The surface this binder covers is built from helix ends, short strands and the loops between them. It offers exposed backbone, a small hydrophobic patch and a scattering of arginines and aspartates. The target is a Microbacteriaceae protein annotated as an amino acid transporter, and the sequence used here may be just one domain of it.

Target sequence: MRRRNDPAVDVWSPLSVPAVAELLSGTPAWLSGGVALDHWLGRVTREHGDVDVSVTRGHLPSFLSTLPVSLRPFAAQDGWLTPLDELPSLAGVVNVWCRDDRSGRWSLQVNAEVGDDASWVYRRDSAVTLPWSDAVLVVDGVRTVAPQVQLLWKSRSPTATDEDDRRQVMPRLGPAAAEWLARSIRTAHPDSPWAADPADGDLHRAD

Starting minibinder, 72 residues long: MKLERRQNDAFIFLDNKELYEKFKEFLKEKGVLRKTLAYYMRDEGYIVRVLNLNDKEFEKYEKIFEEFKKLQ

Here is the predicted structure of the unmutated complex.
């Protein structure tokens, strides 16, 4: 039976990175979200209220089938949580929350993303792409979203936390990745505050 | 191959996977216990990062990197 998400009741106890790494092993999924940025940075920069992994739409069913039976998947859509076993198909499912049946708490978020054989494709604007070898890295043995890709996701309507993440990542980002991010934000999110704000020294303006 | 400082980290760029694996082993042989991360990014190549260095520590890893280069 579907139910409305209520932050007062729907409490998170996110899986650790080592636990997520075990779930990712042998699958095409990757670590994403703010925890992935910390992993790439090599440090814990803040508390994280959830943990994300991503997988392409075509691989979503098989990835979910590999999860421990204790992690029960729900479609998270428009403020509603629906057990996946109550859906006729996974078509149109883009976000899945997995609940630990032992605690009743949410442990993992799975995002369905877009790509073809050659490239990751930004779900919000198919004009924005990146070859897979640039979009998903292997960081310390864990498949992990590239930081510029994760910052692009955050650039649409950045929160204070997203601004903090940007400040940590941008000084460590290589020039090609920084240039790709700037162009991608201007293409996909021209109204973003990050579209006009040069975040590092790689952006040059003639004065 | 090269070394750059970005913030408080040393970024060491290796030209191929063989050198990358050799450099990781070289750090182990030197008894390095400093936290490191290793990954590949097509635009930058094979990367070994040494994390959270002050100026003296950065100079130490510059010397380690130069020693490695001489052995190749």

The binder meets this surface with its strands and loops. Its first two strands and their connecting turn gather around target Arg172, its third strand runs beside target Leu137 to Asp140, and its fourth reaches target Trp40 and Leu41. All structures here are computed, and every shift in binding is predicted, not measured. Each candidate adds one mutation to the baseline, meaning the best design so far, and is compared with it.

## Candidate 1: F11W

F11W is disfavored by the calculation. Binder Phe11, on the second strand, only grazes target Arg172, and with tryptophan there the binder has no reliable placement. The larger ring may be hard to accommodate, though so light a contact says little about the cause. The starting design remains the baseline.

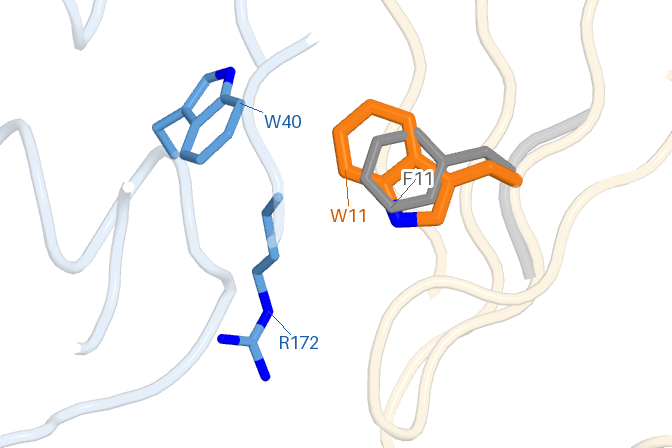
F11W near target Trp40 and Arg172, with the old side chain in gray, the new one in orange and target residues in blue. Dashes in these pictures mark polar contacts in a single prediction; the discussion ignores those that don't recur across predictions.

## Candidate 2: R6I

With R6I, computed binding goes down sharply. Binder Arg6, on the first strand, lies against target Arg172 and hydrogen-bonds to its backbone. Isoleucine is shorter and its side chain cannot donate a hydrogen bond, which probably explains why no convincing complex emerges.

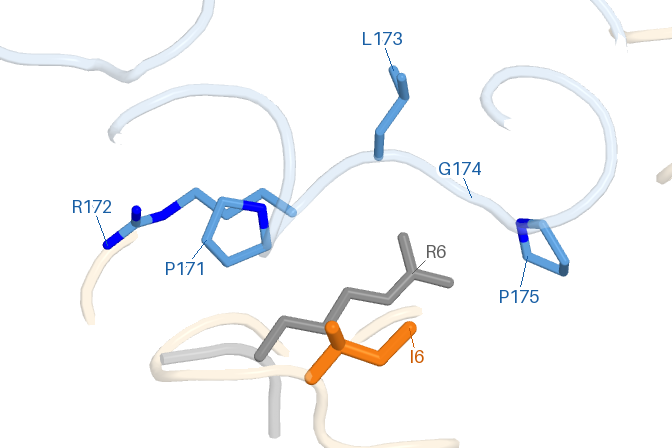
R6I beside the target stretch from Pro171 to Pro175.

## Candidate 3: Y40F

Y40F is computed to be strongly unfavorable. Binder Tyr40 sits on the third strand and just brushes target Leu137, yet removing its hydroxyl leaves the binding arrangement uncertain. The interface contacts do not explain so large an effect. The hydroxyl might instead matter to the binder's own structure.

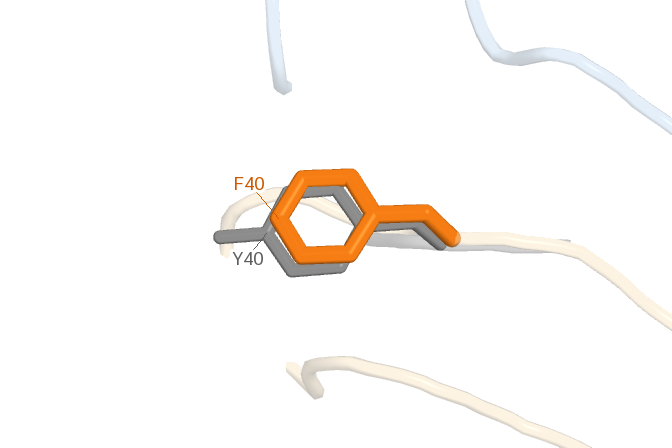
Y40F overlaid on the baseline pose, with no target residue near enough to draw.

## Candidate 4: Y39V

The calculation heavily disfavors Y39V. Binder Tyr39, also on the third strand, rests on the hydrophobic patch formed by target Trp40, Leu137 and Val139. The valine variant cannot be placed with confidence. Valine is hydrophobic and suits a strand, but it is probably too short to span a patch that the aromatic ring covers.

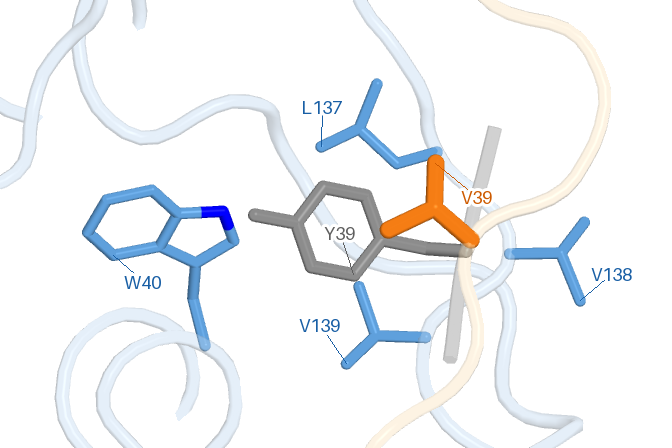
Y39V on the baseline pose, with target Trp40, Leu137, Val138 and Val139.

## Candidate 5: R49I

Computed binding drops steeply with R49I. From the fourth strand, binder Arg49 hydrogen-bonds to the backbone of target Trp40 and Leu41, while sitting near the like charge of target Arg172. Isoleucine removes that possible repulsion along with the hydrogen-bond donors, and no dependable pose results. The bonds appear to be worth more than the repulsion costs.

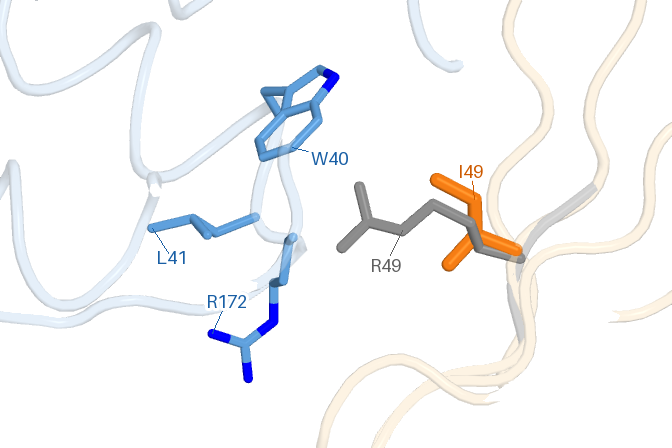
R49I on the baseline pose, near target Trp40, Leu41 and Arg172.

## Candidate 6: R6L

R6L is strongly disfavored by the calculation. Leucine branches farther from the backbone than isoleucine does, but the binder's position is again unresolved. Neither shape can reproduce the hydrogen bond from binder Arg6 to the backbone of target Arg172, suggesting that hydrophobic bulk alone is not enough here.

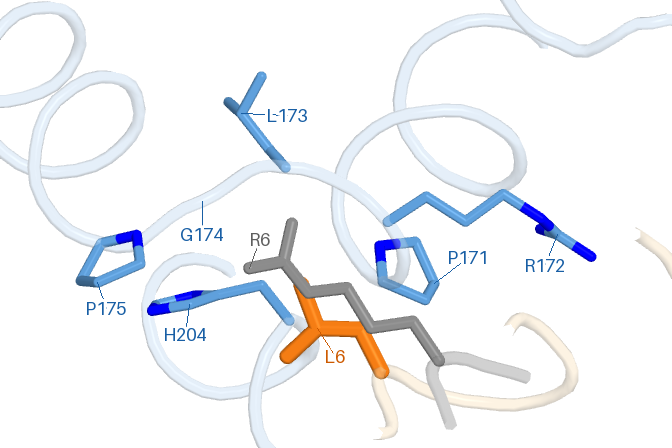
R6L with target Pro171 to Pro175 and His204.

## Candidate 7: E44D

E44D sends computed binding down by a wide margin. Binder Glu44, on the fourth strand, makes only glancing contact with target Gly174 and Pro175. Aspartate keeps the charge and is just one methylene shorter, yet it yields no well-defined complex. These contacts leave the size of the loss unexplained.

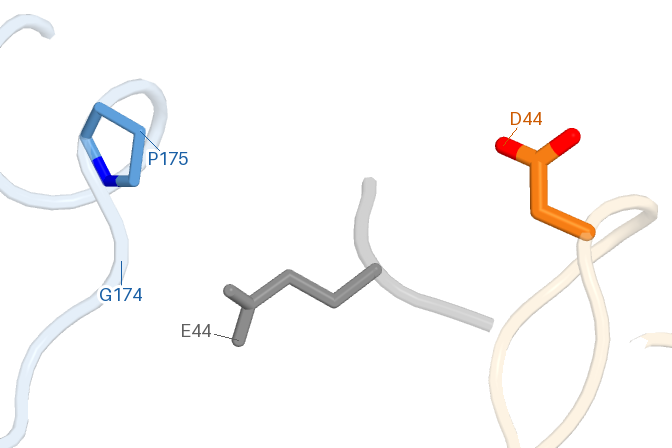
E44D on the baseline pose, next to target Gly174 and Pro175.

## Candidate 8: Y40L

The calculation finds Y40L highly unfavorable. In place of binder Tyr40 and its faint contact with target Leu137, leucine gives no trustworthy pose. Leucine and phenylalanine both lack the tyrosine hydroxyl, so a role for that group would fit both results, although the interface does not reveal one.

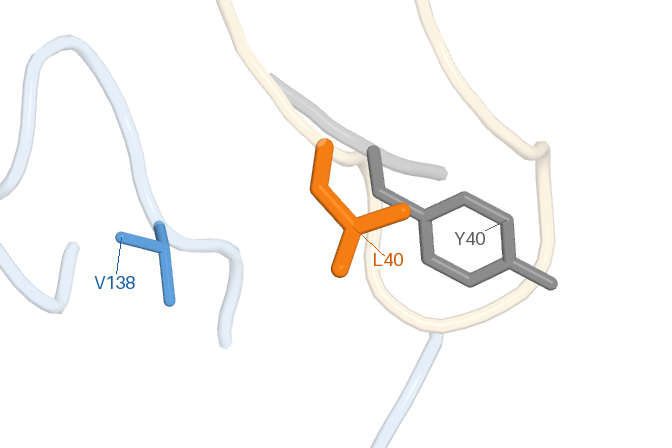
Y40L on the baseline pose, with target Val138.

## Candidate 9: R49M

With R49M, computed binding falls far below the baseline. Methionine is flexible and unbranched, a fair mimic of the stem of binder Arg49, but the variant has no settled placement. The likely missing piece is arginine's guanidinium tip, which bonds to the backbone of target Trp40 and Leu41. Carbonyls at the end of a helix often lack partners and readily accept such donors.

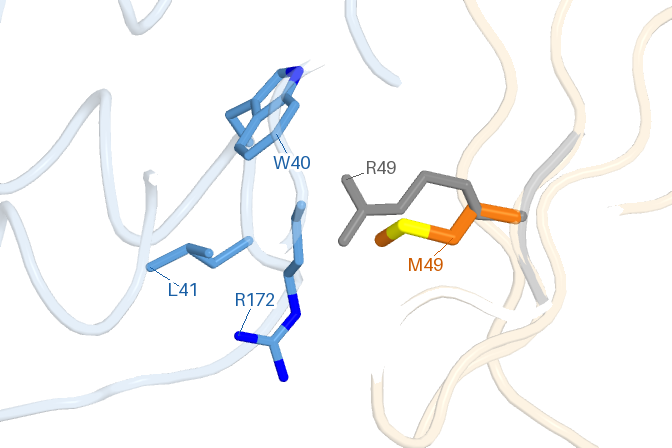
R49M on the baseline pose, beside target Trp40, Leu41 and Arg172.

## Candidate 10: R6N

R6N is computed to be very unfavorable. Asparagine can donate hydrogen bonds, but it is neutral and much shorter than binder Arg6, and the complex is again poorly defined. Engaging the backbone of target Arg172 seems to take reach, and perhaps positive charge, as well as polarity. The baseline is still the starting design.

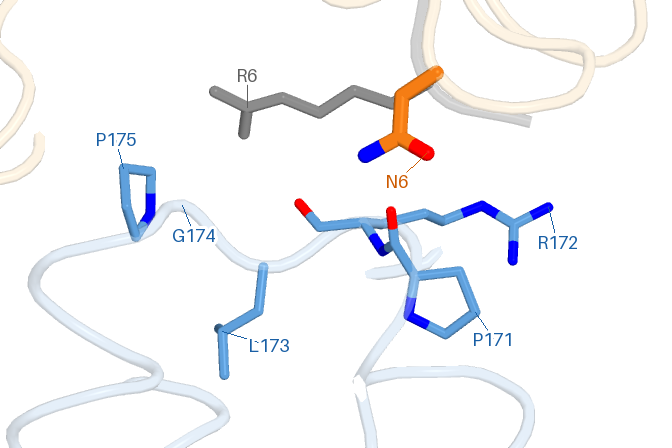
R6N on the baseline pose, alongside target Pro171 to Pro175.

## Candidate 11: A38N

A38N is strongly favored by the calculation. Binder Ala38, on the third strand, forms a backbone-to-backbone hydrogen bond with target Asp140, and asparagine keeps it. Nearby, binder Leu37 gains packing against target Trp40, while binder Lys35 loses its hydrogen bond to the backbone of target Gly42.

The new side chain shows no contact of its own, so the gain is not clearly explained. It may reflect a small change in how the strand sits. A38N is carried forward into the baseline.

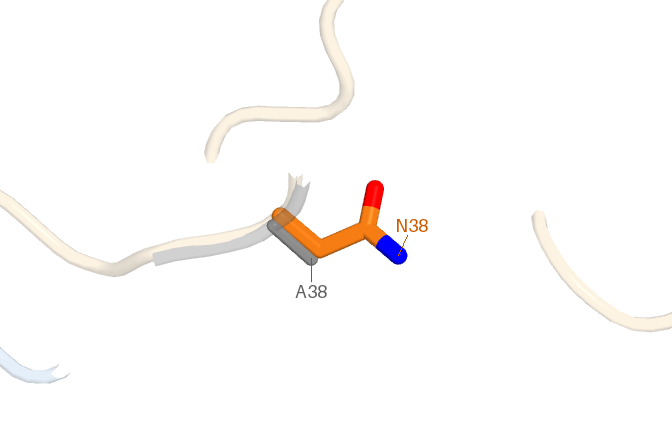
A38N, with no target residue close enough to be shown.

## Candidate 12: N8H

Computed binding goes down when N8H is added to the new baseline. Binder Asn8, in the turn between the first two strands, hydrogen-bonds to target Arg172, whereas histidine makes no consistent contact with the target. The compact amide probably presents an acceptor to the arginine in a way that the ring does not.

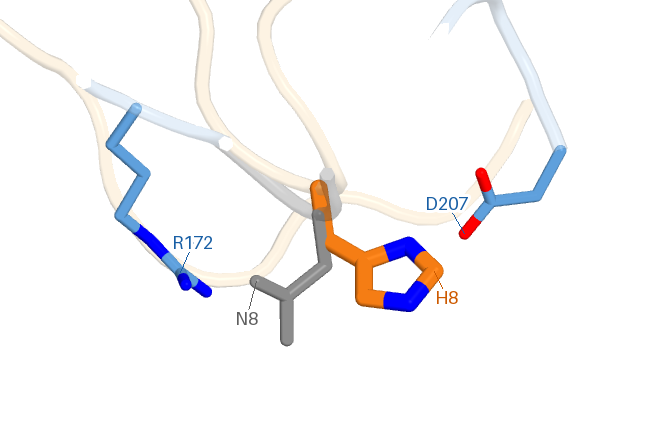
N8H with target Arg172 and Asp207.

## Candidate 13: R6E

The calculation strongly disfavors R6E. A negative charge near target Arg172 might look attractive, but binder Arg6 bonds to that residue's backbone, where the carbonyl needs a donor. Glutamate supplies none, a plausible reason why this variant cannot be positioned reliably. Which atoms a side chain touches can matter more than its neighbor's charge.

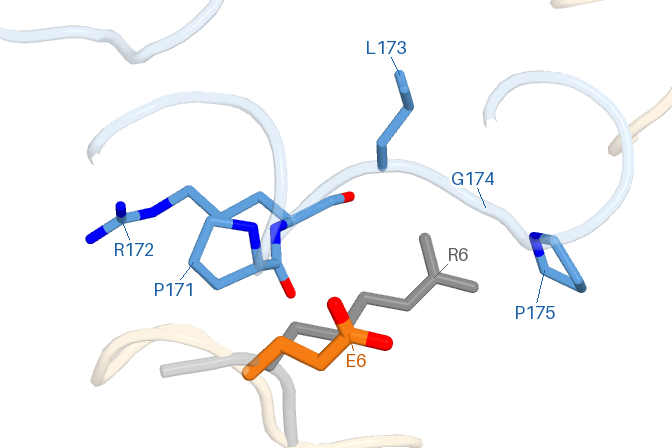
R6E on the baseline pose, near target Pro171 to Pro175.

## Candidate 14: K35I

K35I lowers computed binding substantially. In this baseline, the binder's loop residue Lys35 has no persistent target contact, and neither does isoleucine. Contacts even appear elsewhere: binder Leu37 meets target Asp140, binder Tyr39 hydrogen-bonds to target Trp40, and the backbone of binder Asp43 bonds to target Asp134. None of this explains the loss. Perhaps a branched hydrophobic residue suits the loop poorly.

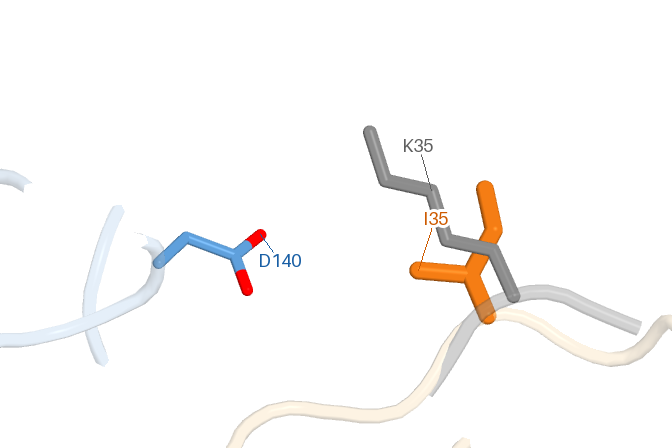
K35I with target Asp140.

## Candidate 15: Q7G

Q7G is computed to be highly unfavorable. Binder Gln7, in the first turn, nestles against target Pro171 and Arg172, while glycine only skims Pro171. Binder Arg6 and Asn8 both lose their hydrogen bonds to target Arg172, and binder Asn38 loses its backbone pairing with target Asp140. A new bond from binder Tyr39 to target Trp40 evidently does not compensate. Glycine may loosen the turn as well as removing its packing.

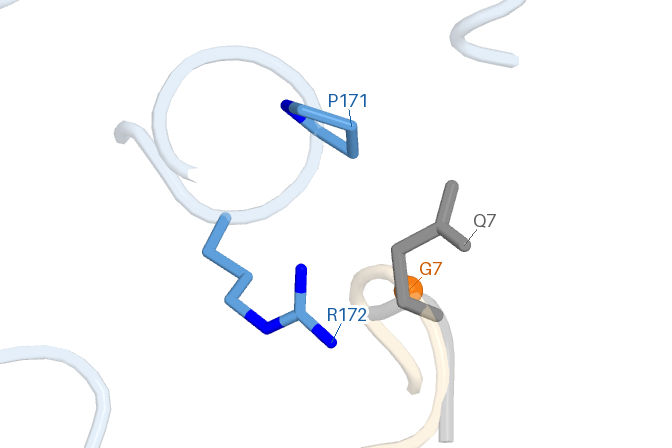
Q7G beside target Pro171 and Arg172.

## Candidate 16: R6P

R6P brings a large fall in computed binding. Proline gives up the hold that binder Arg6 has on target Arg172 and rests against target Arg205 instead. Binder Phe11 and Phe13 also pack against that arginine and binder Glu4 forms a salt bridge with it, while binder Asn8 loses its bond to target Arg172. These contacts with the target's tail seem a poor substitute for the original ones.

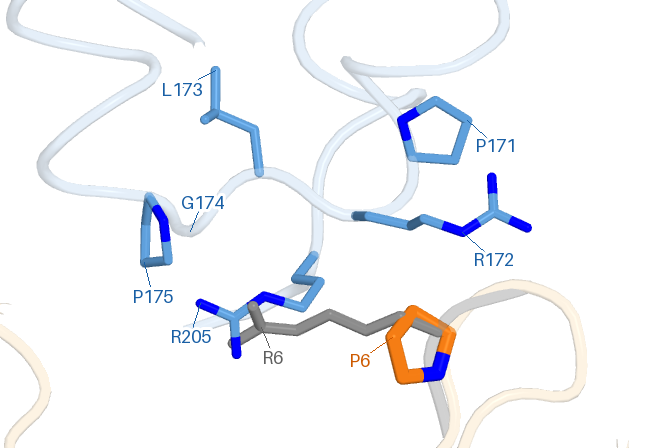
R6P with target Pro171 to Pro175 and Arg205.

## Candidate 17: R49H

R49H is heavily disfavored by the calculation. In this baseline, binder Arg49 leans on target Leu41 and still bonds to the backbone of target Trp40 and Leu41. Histidine produces no credible pose. It can donate a hydrogen bond but, like isoleucine and methionine, lacks the far-reaching guanidinium that this site appears to need.

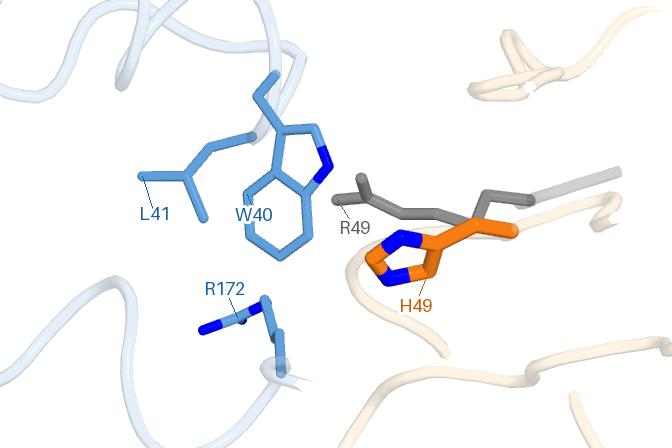
R49H on the baseline pose, with target Trp40, Leu41 and Arg172.

## Candidate 18: L37V

With L37V, computed binding goes up sharply. Binder Leu37, on the third strand, packs against target Trp40 and Val139, whereas valine only lightly touches target His39 to Gly42, Val139 and Asp140. Its neighbors gain, however. Binder Lys35 recovers its hydrogen bond to the backbone of target Gly42 and packs against that residue, and the backbone of binder Asn38 makes a further bond to target Asp140.

A smaller side chain with a strong preference for strands may let this edge of the binder settle closer. L37V joins A38N in the baseline.

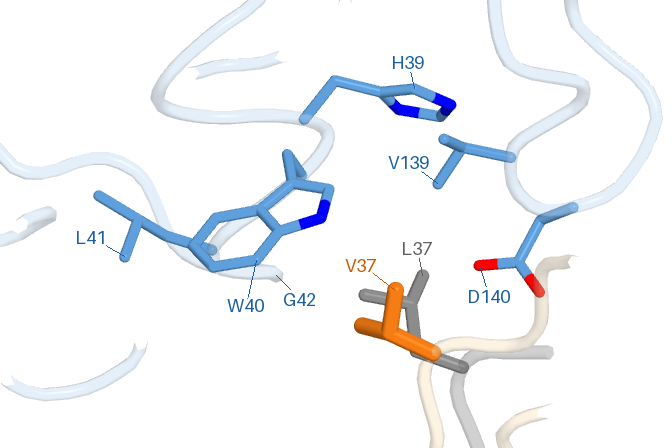
L37V among target His39 to Gly42, Val139 and Asp140.

## What the predictions favor

The best design of the series carries A38N and L37V. Its computed binding is far better than that of the starting design, and its interface is predicted with confidence.

Final sequence: MKLERRQNDAFIFLDNKELYEKFKEFLKEKGVLRKTVNYYMRDEGYIVRVLNLNDKEFEKYEKIFEEFKKLQ

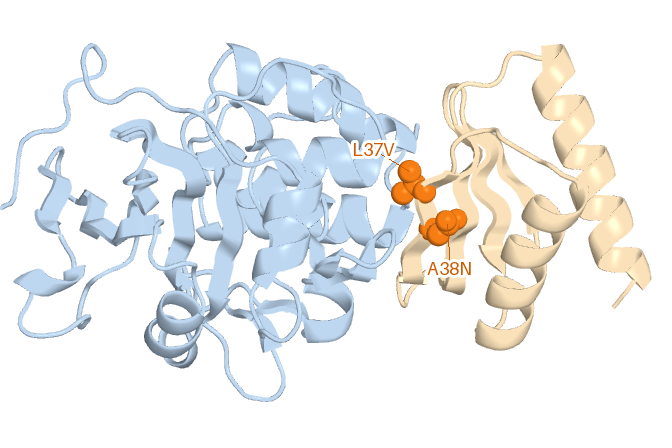
The whole final complex, with the target in pale blue, the binder in pale orange and the side chains changed by L37V and A38N as orange spheres.

Against this target, the predictions favor long hydrogen-bond donors aimed at exposed backbone. Binder Arg6 serves target Arg172, binder Arg49 serves target Trp40 and Leu41, and every replacement tried for either is strongly disfavored. Target Arg172 is further surrounded by packing from binder Gln7 and Phe11, a hydrogen bond from binder Asn8 and a salt bridge from binder Asp9.

Along the binder's third strand, the preference is for a compact valine at 37, an asparagine at 38, whose backbone and side chain both bond to target Asp140 in the final model, and an aromatic tyrosine at 39 covering target Trp40 and Val139. Binder Met41 on target Leu137, binder Leu51 on target Gly42 and the salt bridge from binder Arg42 to target Asp134 extend the interface, though no candidate varies them.

The calculations argue against replacing the two backbone-binding arginines, shrinking binder Tyr39, enlarging binder Phe11, or putting glycine at 7 or histidine at 8 in the binder's turn. They also favor keeping binder Lys35, Tyr40 and Glu44 over the substitutes tried, a reminder that a residue with little target contact is not necessarily free to change.